User: The target is a YciI family protein from Bacteroidota.
Target sequence: MKEFMLLIRTQGDHLAELSPEQQQQHLKKVMTYMGGLMQSGKLNSAQPLDMEGVIISGAAGKLKDGPFNETKEVIAGYFLVQANSLEEAIQIAKENPVFEDGTGARIEVRPIKVMEGING
The binder is a 67-residue minibinder.
Starting binder sequence: SKKLKMYKELEEDFSKLEKEFEEGAKDDEERRRIVRKMRRLFRRFMRFVFRGDDDDEDFEDMLEQFQ

The predicted pose of the binder on its target:
Amino acid sequence: MKEFMLLIRTQGDHLAELSPEQQQQHLKKVMTYMGGLMQSGKLNSAQPLDMEGVIISGAAGKLKDGPFNETKEVIAGYFLVQANSLEEAIQIAKENPVFEDGTGARIEVRPIKVMEGING
Amino acid sequence: SKKLKMYKELEEDFSKLEKEFEEGAKDDEERRRIVRKMRRLFRRFMRFVFRGDDDDEDFEDMLEQFQ
């Protein structure tokens, strides 16, 4: 199997505006999603991320902070999954509950680069 | 595996909170309180399983303290 990064992109804190019933349903769906991946040995890591952050850009000696833009989407968290192909990793991403509650959520799916002689 | 065992224990505790949410909560304030408990349980699980130098024994103790 290969590793794939799933970056969960949302428009701000999408849970904050949900009702208690919606939050309860969302939590149950996330647990079921993660449990399925863990049971099949496909979930290596996952972490939520805080909404705050900065972007550093430019070149050495001319680095700049990126603009803090409240209308820009954020990475709300990540999943590091194991899959046999990019196509399978995409299917795993499509099953994520964020699409059921979300307005404008996106998941970026990226293969983890394997460097010869460092990782098998 | 150890992580799957921890998930099954989390699932049991979450189910108890679901019953309380559906059957025991009298109003919206109690429902919000129960959801906060669910969120805390989930965050502690994430911390134990994916962030730390966890141990099976430590995880069970963490769940017992959650009550």
């Amino acid at each position: 199997m290969k590793e794939f990064m799933l970056l969960i992109r949302t428009q701000g804190d999408h849970l904050a505006e949900l009702s208690p019933e919606q939050q309860q349903q969302h939590l149950k769906k996330v647990m079921t999603y993660m449990g399925g991946l863990m049971q099949s040995g496909k979930l290596n890591s996952a972490q939520p991320l805080d909404m705050e952050g900065v972007i550093i850009s430019g070149a050495a000696g001319k680095l700049k902070d990126g603009p803090f833009n409240e209308t820009k989407e954020v990475i709300a968290g990540y999943f590091l999954v194991q899959a046999n192909s990019l196509e399978e990793a995409i299917q795993i991403a499509k099953e994520n509950p964020v699409f059921e509650d979300g307005t404008g959520a996106r998941i970026e799916v990226r293969p983890i680069k394997v460097m010869e002689g460092i990782n098998g | 595996s150890k992580k799957l065992k921890m998930y099954k224990e989390l699932e049991e505790d979450f189910s108890k909170l679901e019953k309380e949410f559906e059957e025991g909560a009298k109003d919206d304030e109690e429902r919000r309180r129960i959801v906060r408990k669910m969120r805390r349980l989930f965050r502690r699980f994430m911390r134990f399983v994916f962030r730390g130098d966890d141990d099976d024994e430590d995880f069970e103790d963490m769940l017992e303290q959650f009550q």
The structures are modelled, and every effect on binding given here is a computed interface score, not a laboratory measurement. The first design joins two edits on helix 1 of the binder, L4N/F21Y. What is the expected binding outcome of L4N/F21Y?

Advisor: Probably diminished binding, by a plain margin, so the template stays as it was. In the template, the binder's F21 lies against P20, E21 and Q24 of the target. Y21 still touches P20 and its side chain hydrogen-bonds to the backbone of E21, but the packing on Q24 is gone. The salt bridge between the binder's R31 and the target's E21 also disappears. At the other site, N4 keeps L4's contact with the target's Q39, though with a smaller, polar side chain. The losses around F21 may outweigh the new hydrogen bond, but with two edits made together neither can be blamed alone.

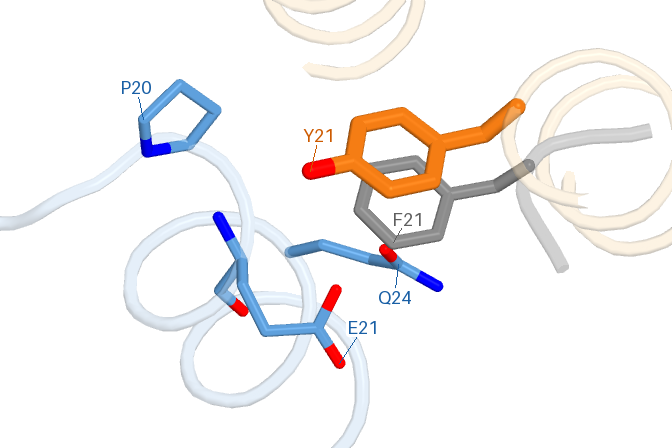
Close-up of F21Y, with the old side chain in gray, the new one in orange and the target's P20, E21 and Q24 in blue. In every panel, a dashed line is a polar contact in that particular model; the discussion ignores those that don't recur across predictions.

User: Now F21 alone, changed to an aliphatic residue. I am working through a panel of designs and would really appreciate your view: does F21L make the binder stick better to the target?

Advisor: No, it is predicted to make binding much worse, and F21 stays in the template. Where F21 covers the target's P20, E21 and Q24, L21 keeps only Q24. Leucine is still hydrophobic, so greasiness alone doesn't seem to be enough here. The likely reason is size: leucine is smaller than phenylalanine and lacks the flat ring that can lie across a proline and its neighbors.

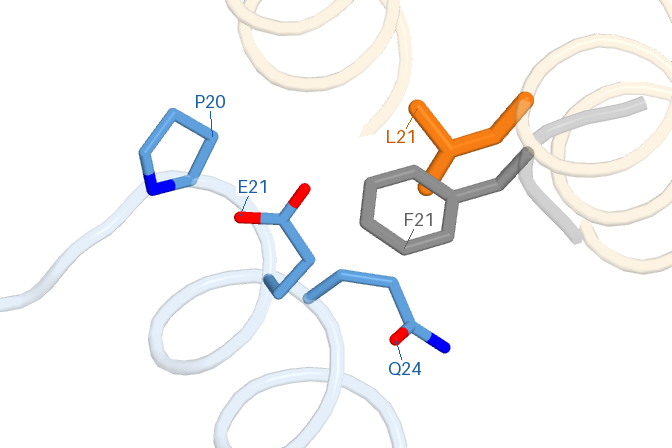
Close-up of F21L beside the target's P20, E21 and Q24.

User: One edit in the middle of helix 1 next. Summarise the binding consequence of the F14K variant for the target.

Advisor: Reduced binding, by a large predicted margin, so the edit is not kept. F14 packs on L27, K28 and M31 of the target, a mostly greasy patch with one positive charge in it. With K14 the model doesn't settle on a reliable placement, so its new contacts can't be read. The chemistry still suggests a reason: lysine gives up the aromatic ring and brings a positive charge close to the target's own K28.

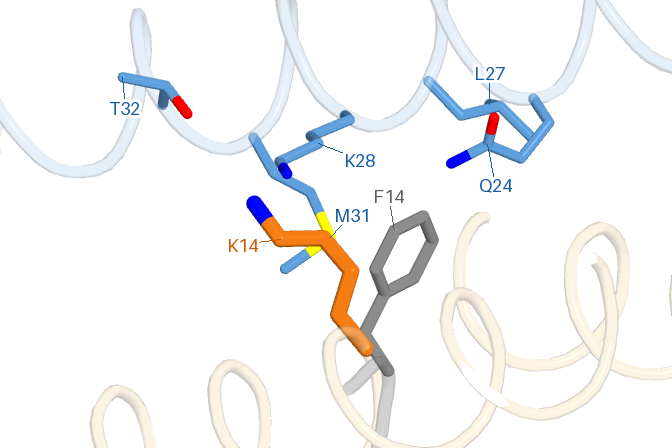
Close-up of F14K, laid onto the earlier design's pose, with the target's Q24, L27, K28, M31 and T32.

User: Over to helix 2, where R39 becomes isoleucine. Describe how the R39I variant binds the target compared with the running best.

Advisor: It is predicted to bind more tightly than the reference, so R39I enters the template. R39 already rests on the target's L27, but it is a long, charged side chain beside a leucine. I39 keeps L27 and adds the target's L15. Nearby, the binder's L4 now reaches the target's M38, and the binder's M38 reaches the target's L27. An uncharged aliphatic side chain probably suits this leucine-lined spot better than arginine does.

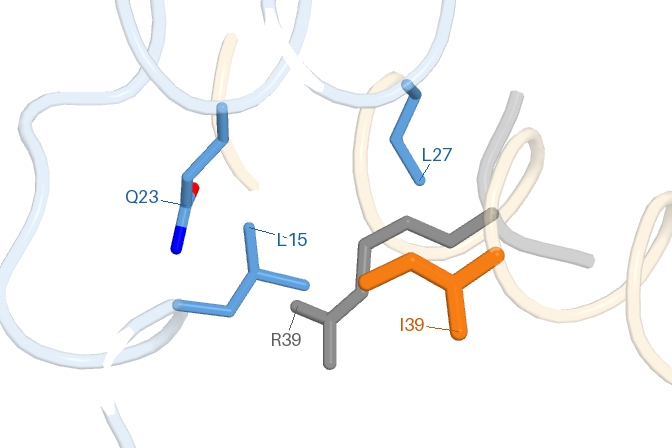
Close-up of R39I with the target's L15, Q23 and L27.

User: With I39 in place, two more edits on helix 2: D28R/V35F. Is this binder a worse binder after D28R/V35F than the running best is?

Advisor: Yes, it is expected to bind far worse, and the template keeps D28 and V35. D28 sits close to the target's E21, two negative charges side by side, so an arginine there looks sensible on paper. V35 packs on the target's P20 and Q23, and phenylalanine is much bulkier. The model gives no dependable position for either new residue, so the contacts don't show what goes wrong. Nor can the loss be assigned to one edit, since both were made at once.

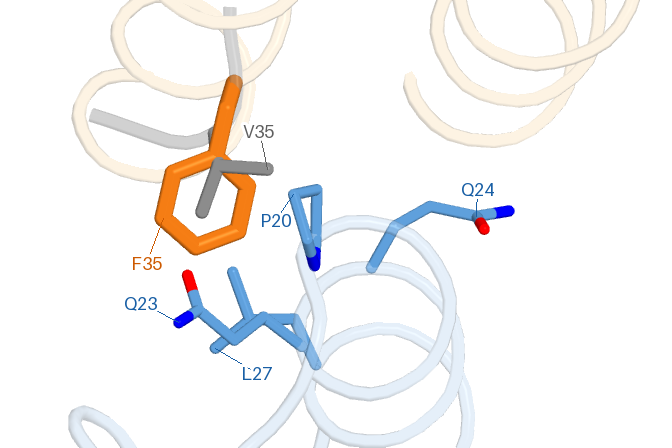
Close-up of V35F with the target's P20, Q23, Q24 and L27.

User: Then V35 by itself, made smaller this time: how does V35A look for binding?

Advisor: Poor; binding is predicted to deteriorate sharply, and V35 stays. This edit stands alone, so the loss belongs to it. V35 fills a small space against P20 and Q23 of the target. Alanine is hydrophobic too, but it is shorter and probably leaves part of that space empty. The modelled placement of A35 is unreliable, so this rests on size rather than on observed contacts.

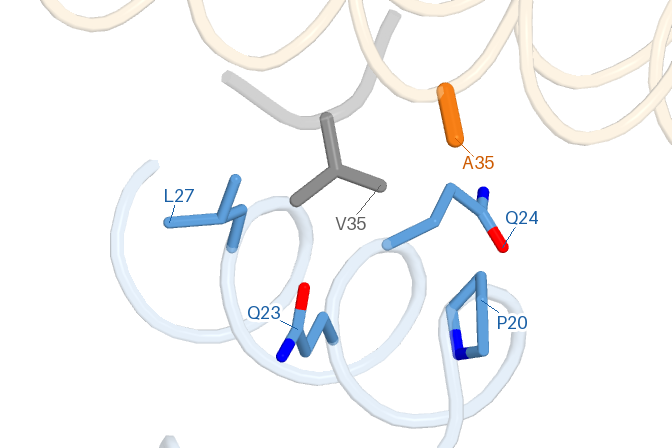
Close-up of V35A with the target's P20, Q23, Q24 and L27.

User: The next design works near the two ends of the interface, with K3R on helix 1 and R51L on helix 2. What is the expected binding outcome of K3R/R51L?

Advisor: Probably improved binding, and both edits join R39I in the template. K3 makes only slight contact with the target's M38, while the side chain of R3 hydrogen-bonds to the backbone of the target's N44. R51 grazes the target's Q47, whereas L51 packs against it. Each edit therefore turns a marginal contact into a more definite one, which may be why the pair does better. How much each contributes remains open.

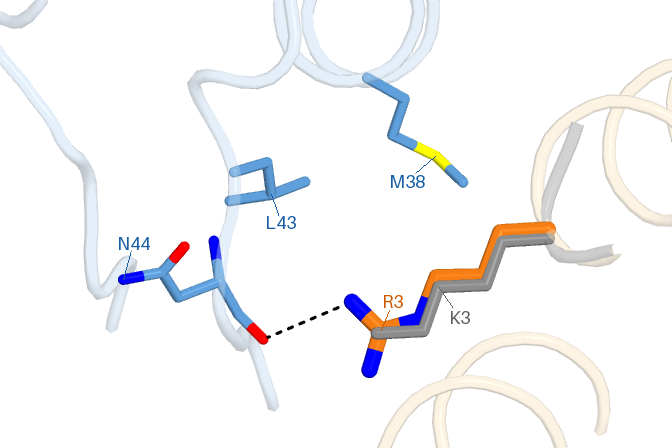
Close-up of K3R with the target's M38, L43 and N44.

User: The next pair trims one side chain and enlarges another: F14V on helix 1, and I39F on helix 2. I'd value your view again: does F14V/I39F make the binder stick better to the target?

Advisor: No, the prediction is that it makes binding worse, so F14 and I39 remain. V14 holds on to the target's M31 but loses L27 and K28. F39 keeps L15 and L27 and adds the target's Q23. Around them, E18 loses its salt bridge with the target's K28, though it now packs on Q24, and F21 loses its own packing on Q24. A smaller residue at 14 plausibly leaves the target's helix less well covered, but the two edits aren't separated here.

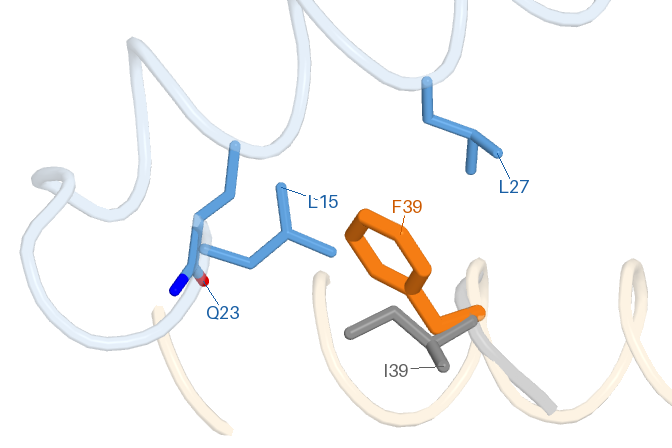
Close-up of I39F with the target's L15, Q23 and L27.

User: R40 is next door to I39 on helix 2. Summarise the binding consequence of the R40N variant for the target.

Advisor: Unaltered binding, as far as the prediction can tell, and the template keeps R40. Neither R40 nor N40 has a steady contact with the target. Swapping a long charged residue for a short polar one therefore removes nothing from the modelled interface, which fits the flat result.

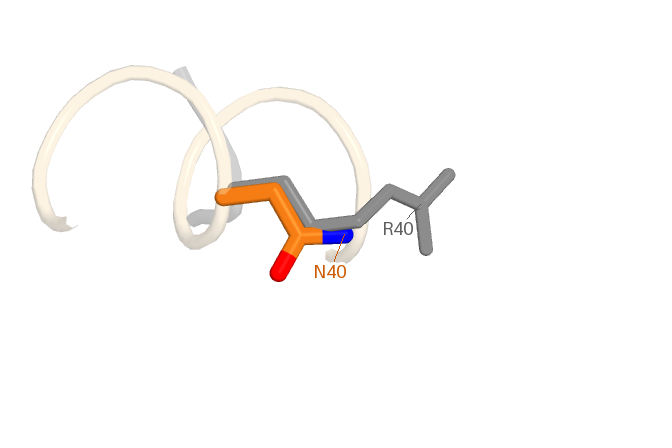
Close-up of R40N, where no target residue is near enough to be drawn.

User: Near the end of helix 2, F50 becomes lysine. Describe how the F50K variant binds the target compared with the running best.

Advisor: It is predicted to bind much more weakly than the reference, so F50 stays. F50 packs across L43, N44, S45 and A46 of the target. K50 gives up all four and touches Q47 instead, while L51 loses its hold on that same Q47. The salt bridge from R31 to the target's E21 also goes. R3 gains a side-chain hydrogen bond to the backbone of the target's L43, but that doesn't rescue the design. Lysine has no ring to spread over this stretch, which probably accounts for much of the loss.

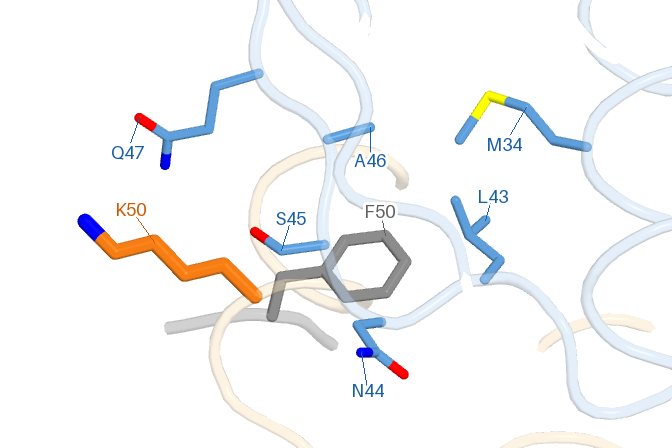
Close-up of F50K with the target's M34, L43, N44, S45, A46 and Q47.

User: Another phenylalanine on helix 2, this one changed to isoleucine. Is this binder a worse binder after F42I than the running best is?

Advisor: No, it is expected to bind better, and F42I joins the template. F42 packs on V30, M31 and M34 of the target. I42 keeps M31, lets go of V30 and M34, and picks up L27. That is an exchange of contacts rather than a clear gain, so the list doesn't fully explain the improvement. One possibility is that a more compact aliphatic side chain fits more comfortably between the target's L27 and M31.

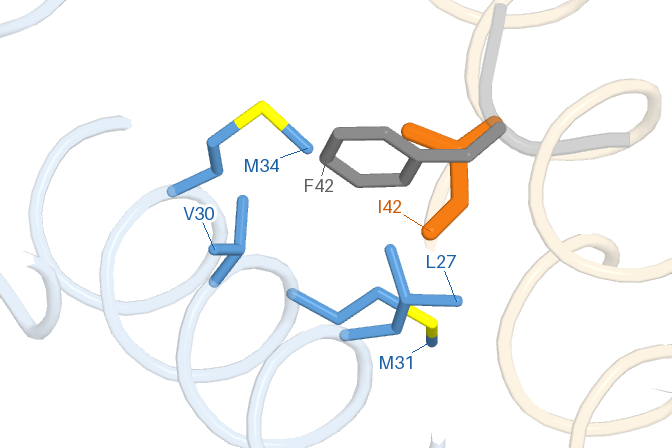
Close-up of F42I with the target's L27, V30, M31 and M34.

User: And a swap of one positive residue for another: how does R31K look for binding?

Advisor: Unremarkable, with binding predicted to be about unchanged, so R31 is retained. Both R31 and K31 pack on the target's P20 and form a salt bridge with its E21. What this spot seems to use is a positive charge on a fairly long side chain, and lysine supplies both.

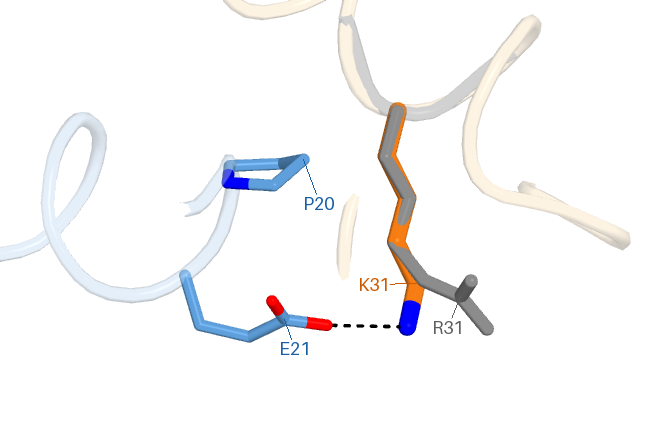
Close-up of R31K with the target's P20 and E21.

User: Next come Y7F on helix 1 and D54P in the loop after helix 2. What is the expected binding outcome of Y7F/D54P?

Advisor: Probably unchanged binding, and neither edit is carried forward. The side chain of Y7 hydrogen-bonds to the backbone of the target's M31 and packs on M31, G35 and M38. F7 can't make that hydrogen bond, but it keeps the packing and adds the target's M34. The extra packing may make up for the lost bond. Residue 54 has no steady contact with the target as either aspartate or proline.

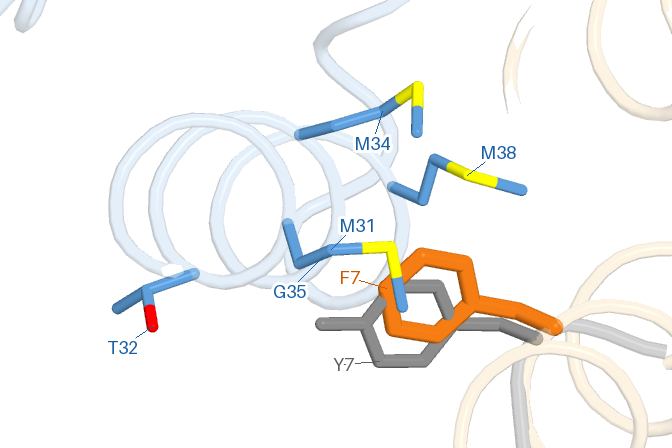
Close-up of Y7F with the target's M31, T32, M34, G35 and M38.

User: Now a reversal of charge on helix 1. Once more, I'd appreciate your view: does E18R make the binder stick better to the target?

Advisor: No, it is predicted to make binding far worse, and E18 stays. E18 hydrogen-bonds to the target's Q24, and it both packs on K28 and forms a salt bridge with it. Arginine puts a positive charge where the target already has one, so attraction probably turns into repulsion. The model doesn't place R18 with any certainty, so its actual contacts remain unknown.

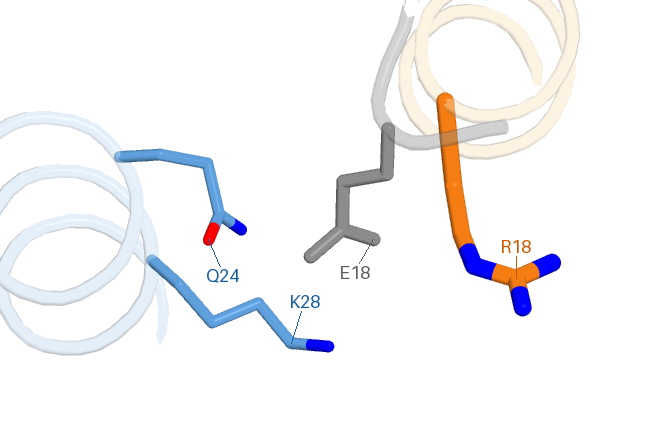
Close-up of E18R, laid onto the earlier design's pose, with the target's Q24 and K28.

User: S15 is also on helix 1. Summarise the binding consequence of the S15A variant for the target.

Advisor: Unaltered binding, by prediction, so S15 remains. Neither serine nor alanine at this position has a steady contact with the target. The edit takes away a small polar group that isn't doing anything visible at the interface, which agrees with the lack of effect.

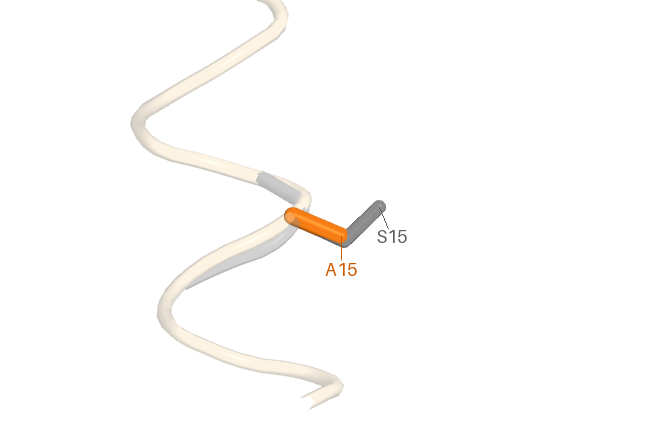
Close-up of S15A, where no target residue is near enough to be drawn.

User: Y7F came up earlier alongside D54P. Taking it alone, describe how the Y7F variant binds the target compared with the running best.

Advisor: It is predicted to bind just about as the reference does, and Y7 is kept. The contacts change as they did in the pair: the hydrogen bond to the backbone of the target's M31 goes, packing on M31, G35 and M38 remains, and M34 is added. On its own, then, the tyrosine's hydroxyl looks dispensable, while the aromatic ring is present in both versions.

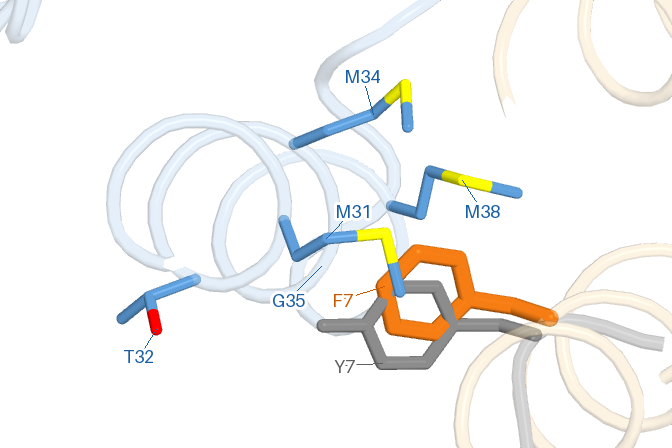
Close-up of Y7F as a single edit, with the target's M31, T32, M34, G35 and M38.

User: Back to D28, the aspartate near the target's E21. Is this binder a worse binder after D28N than the running best is?

Advisor: No, it is expected to bind about the same, so D28 stays. N28 removes the negative charge that sat close to the target's E21 and packs on P20 instead. Relieving a like-charge pair might be expected to help, yet the prediction shows no clear gain. Perhaps that repulsion costs little in the first place.

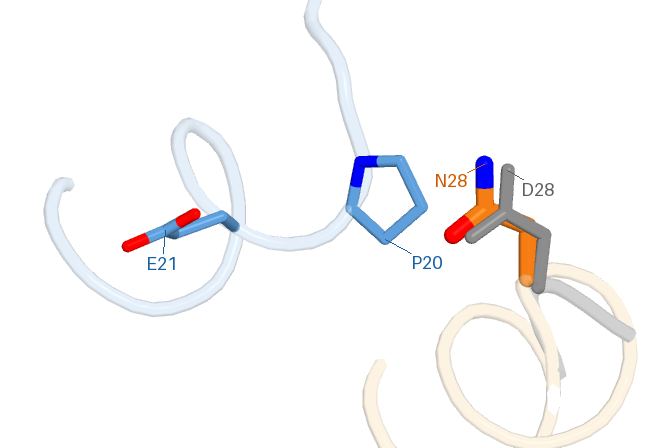
Close-up of D28N with the target's P20 and E21.

User: Y7F again, this time joined to a charged residue on helix 2: how does Y7F/F45E look for binding?

Advisor: Poor; binding is predicted to deteriorate, and the template is unchanged. F7 makes the same contacts as before. F45, though, packs on the target's M34 and M38, and E45 has no steady contact at all. The binder's M46 also loses the target's Q47 and P48, while R3 gains a side-chain hydrogen bond to the backbone of N44. Since Y7F alone makes little difference, the loss most likely comes with F45E, where a charged side chain replaces an aromatic one facing two methionines.

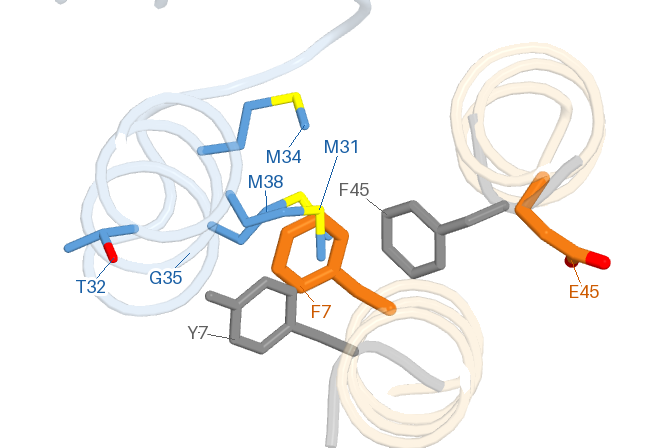
Close-up of Y7F/F45E with the target's M31, T32, M34, G35 and M38.

User: The next design makes two conservative changes, E18D on helix 1 and R31K on helix 2. What is the expected binding outcome of E18D/R31K?

Advisor: Probably unchanged binding, so both template residues stay. D18 keeps the hydrogen bond to the target's Q24, along with the packing and salt bridge to K28. K31 keeps P20 and the salt bridge with E21. Y7 also packs on the target's M34, and the binder's E22 gains a hydrogen bond to Q24, with no clear benefit overall. Both charges are preserved, which is probably what matters most in this pair.

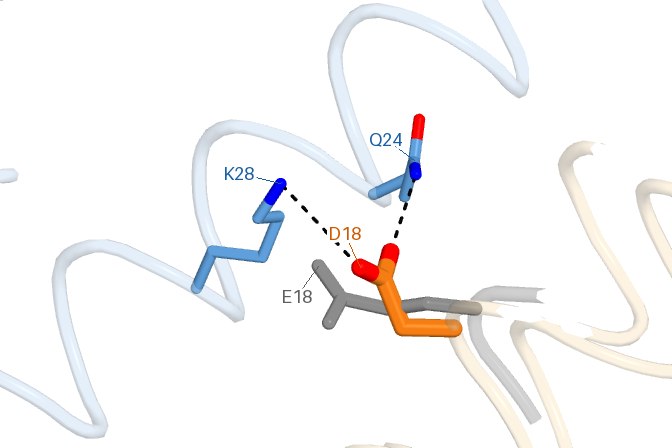
Close-up of E18D with the target's Q24 and K28.

User: Which design is the overall best, then?

Advisor: It is the template carrying K3R, R39I, F42I and R51L, predicted to bind far better than the starting binder.
Final binder sequence: SKRLKMYKELEEDFSKLEKEFEEGAKDDEERRRIVRKMIRLIRRFMRFVFLGDDDDEDFEDMLEQFQ

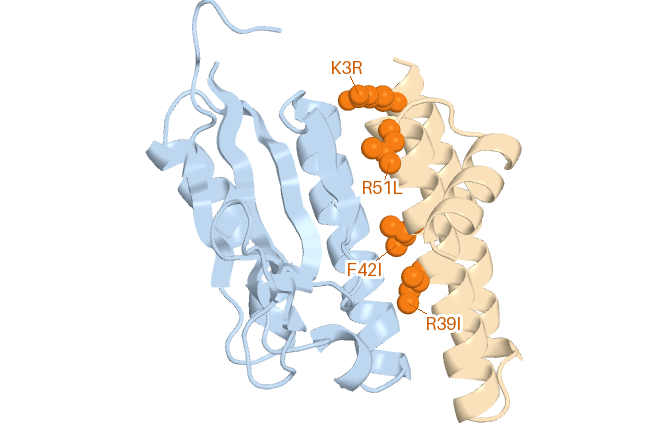
The whole final complex, with the target in pale blue, the binder in pale orange and the side chains that differ from the start shown as orange spheres.

User: What does this target want from a binder?

Advisor: The predictions favor two helices that lay a greasy surface on the target, with a few well-placed charges at its edge.

Aromatic side chains suit three places in particular. F21 covers the target's P20, E21 and Q24, and leucine is a poor substitute. F14 covers L27, K28 and M31, and lysine there is very costly. F50 spreads over L43 to A46, and lysine fails there too. F45, facing M34 and M38, probably belongs with them, though glutamate was tried there only alongside Y7F. At position 7, tyrosine and phenylalanine serve about equally well.

Not every greasy position wants a ring. Isoleucine is favored over arginine at 39, near L27, and over phenylalanine at 42, between L27 and M31. Valine at 35 suits P20 and Q23, and alanine is too little. Phenylalanine at 35 or 39 appeared only in weaker pairs, so its own effect is uncertain.

Charge should answer charge. Position 18 wants a negative residue facing K28, either glutamate or aspartate, and an arginine there should be avoided. Position 31 wants a positive one facing E21, and lysine does as well as arginine. Neutralizing D28 brings no clear gain.

Arginine at 3 and leucine at 51 are favored as a pair, with their shares unknown. The hydrogen bond from R3 comes and goes between models, so it deserves less trust than the packing of L51 on Q47. Positions 15 and 40 have no steady contact with the target, and the edits tried there change little, so they offer more freedom than the residues that carry the interface.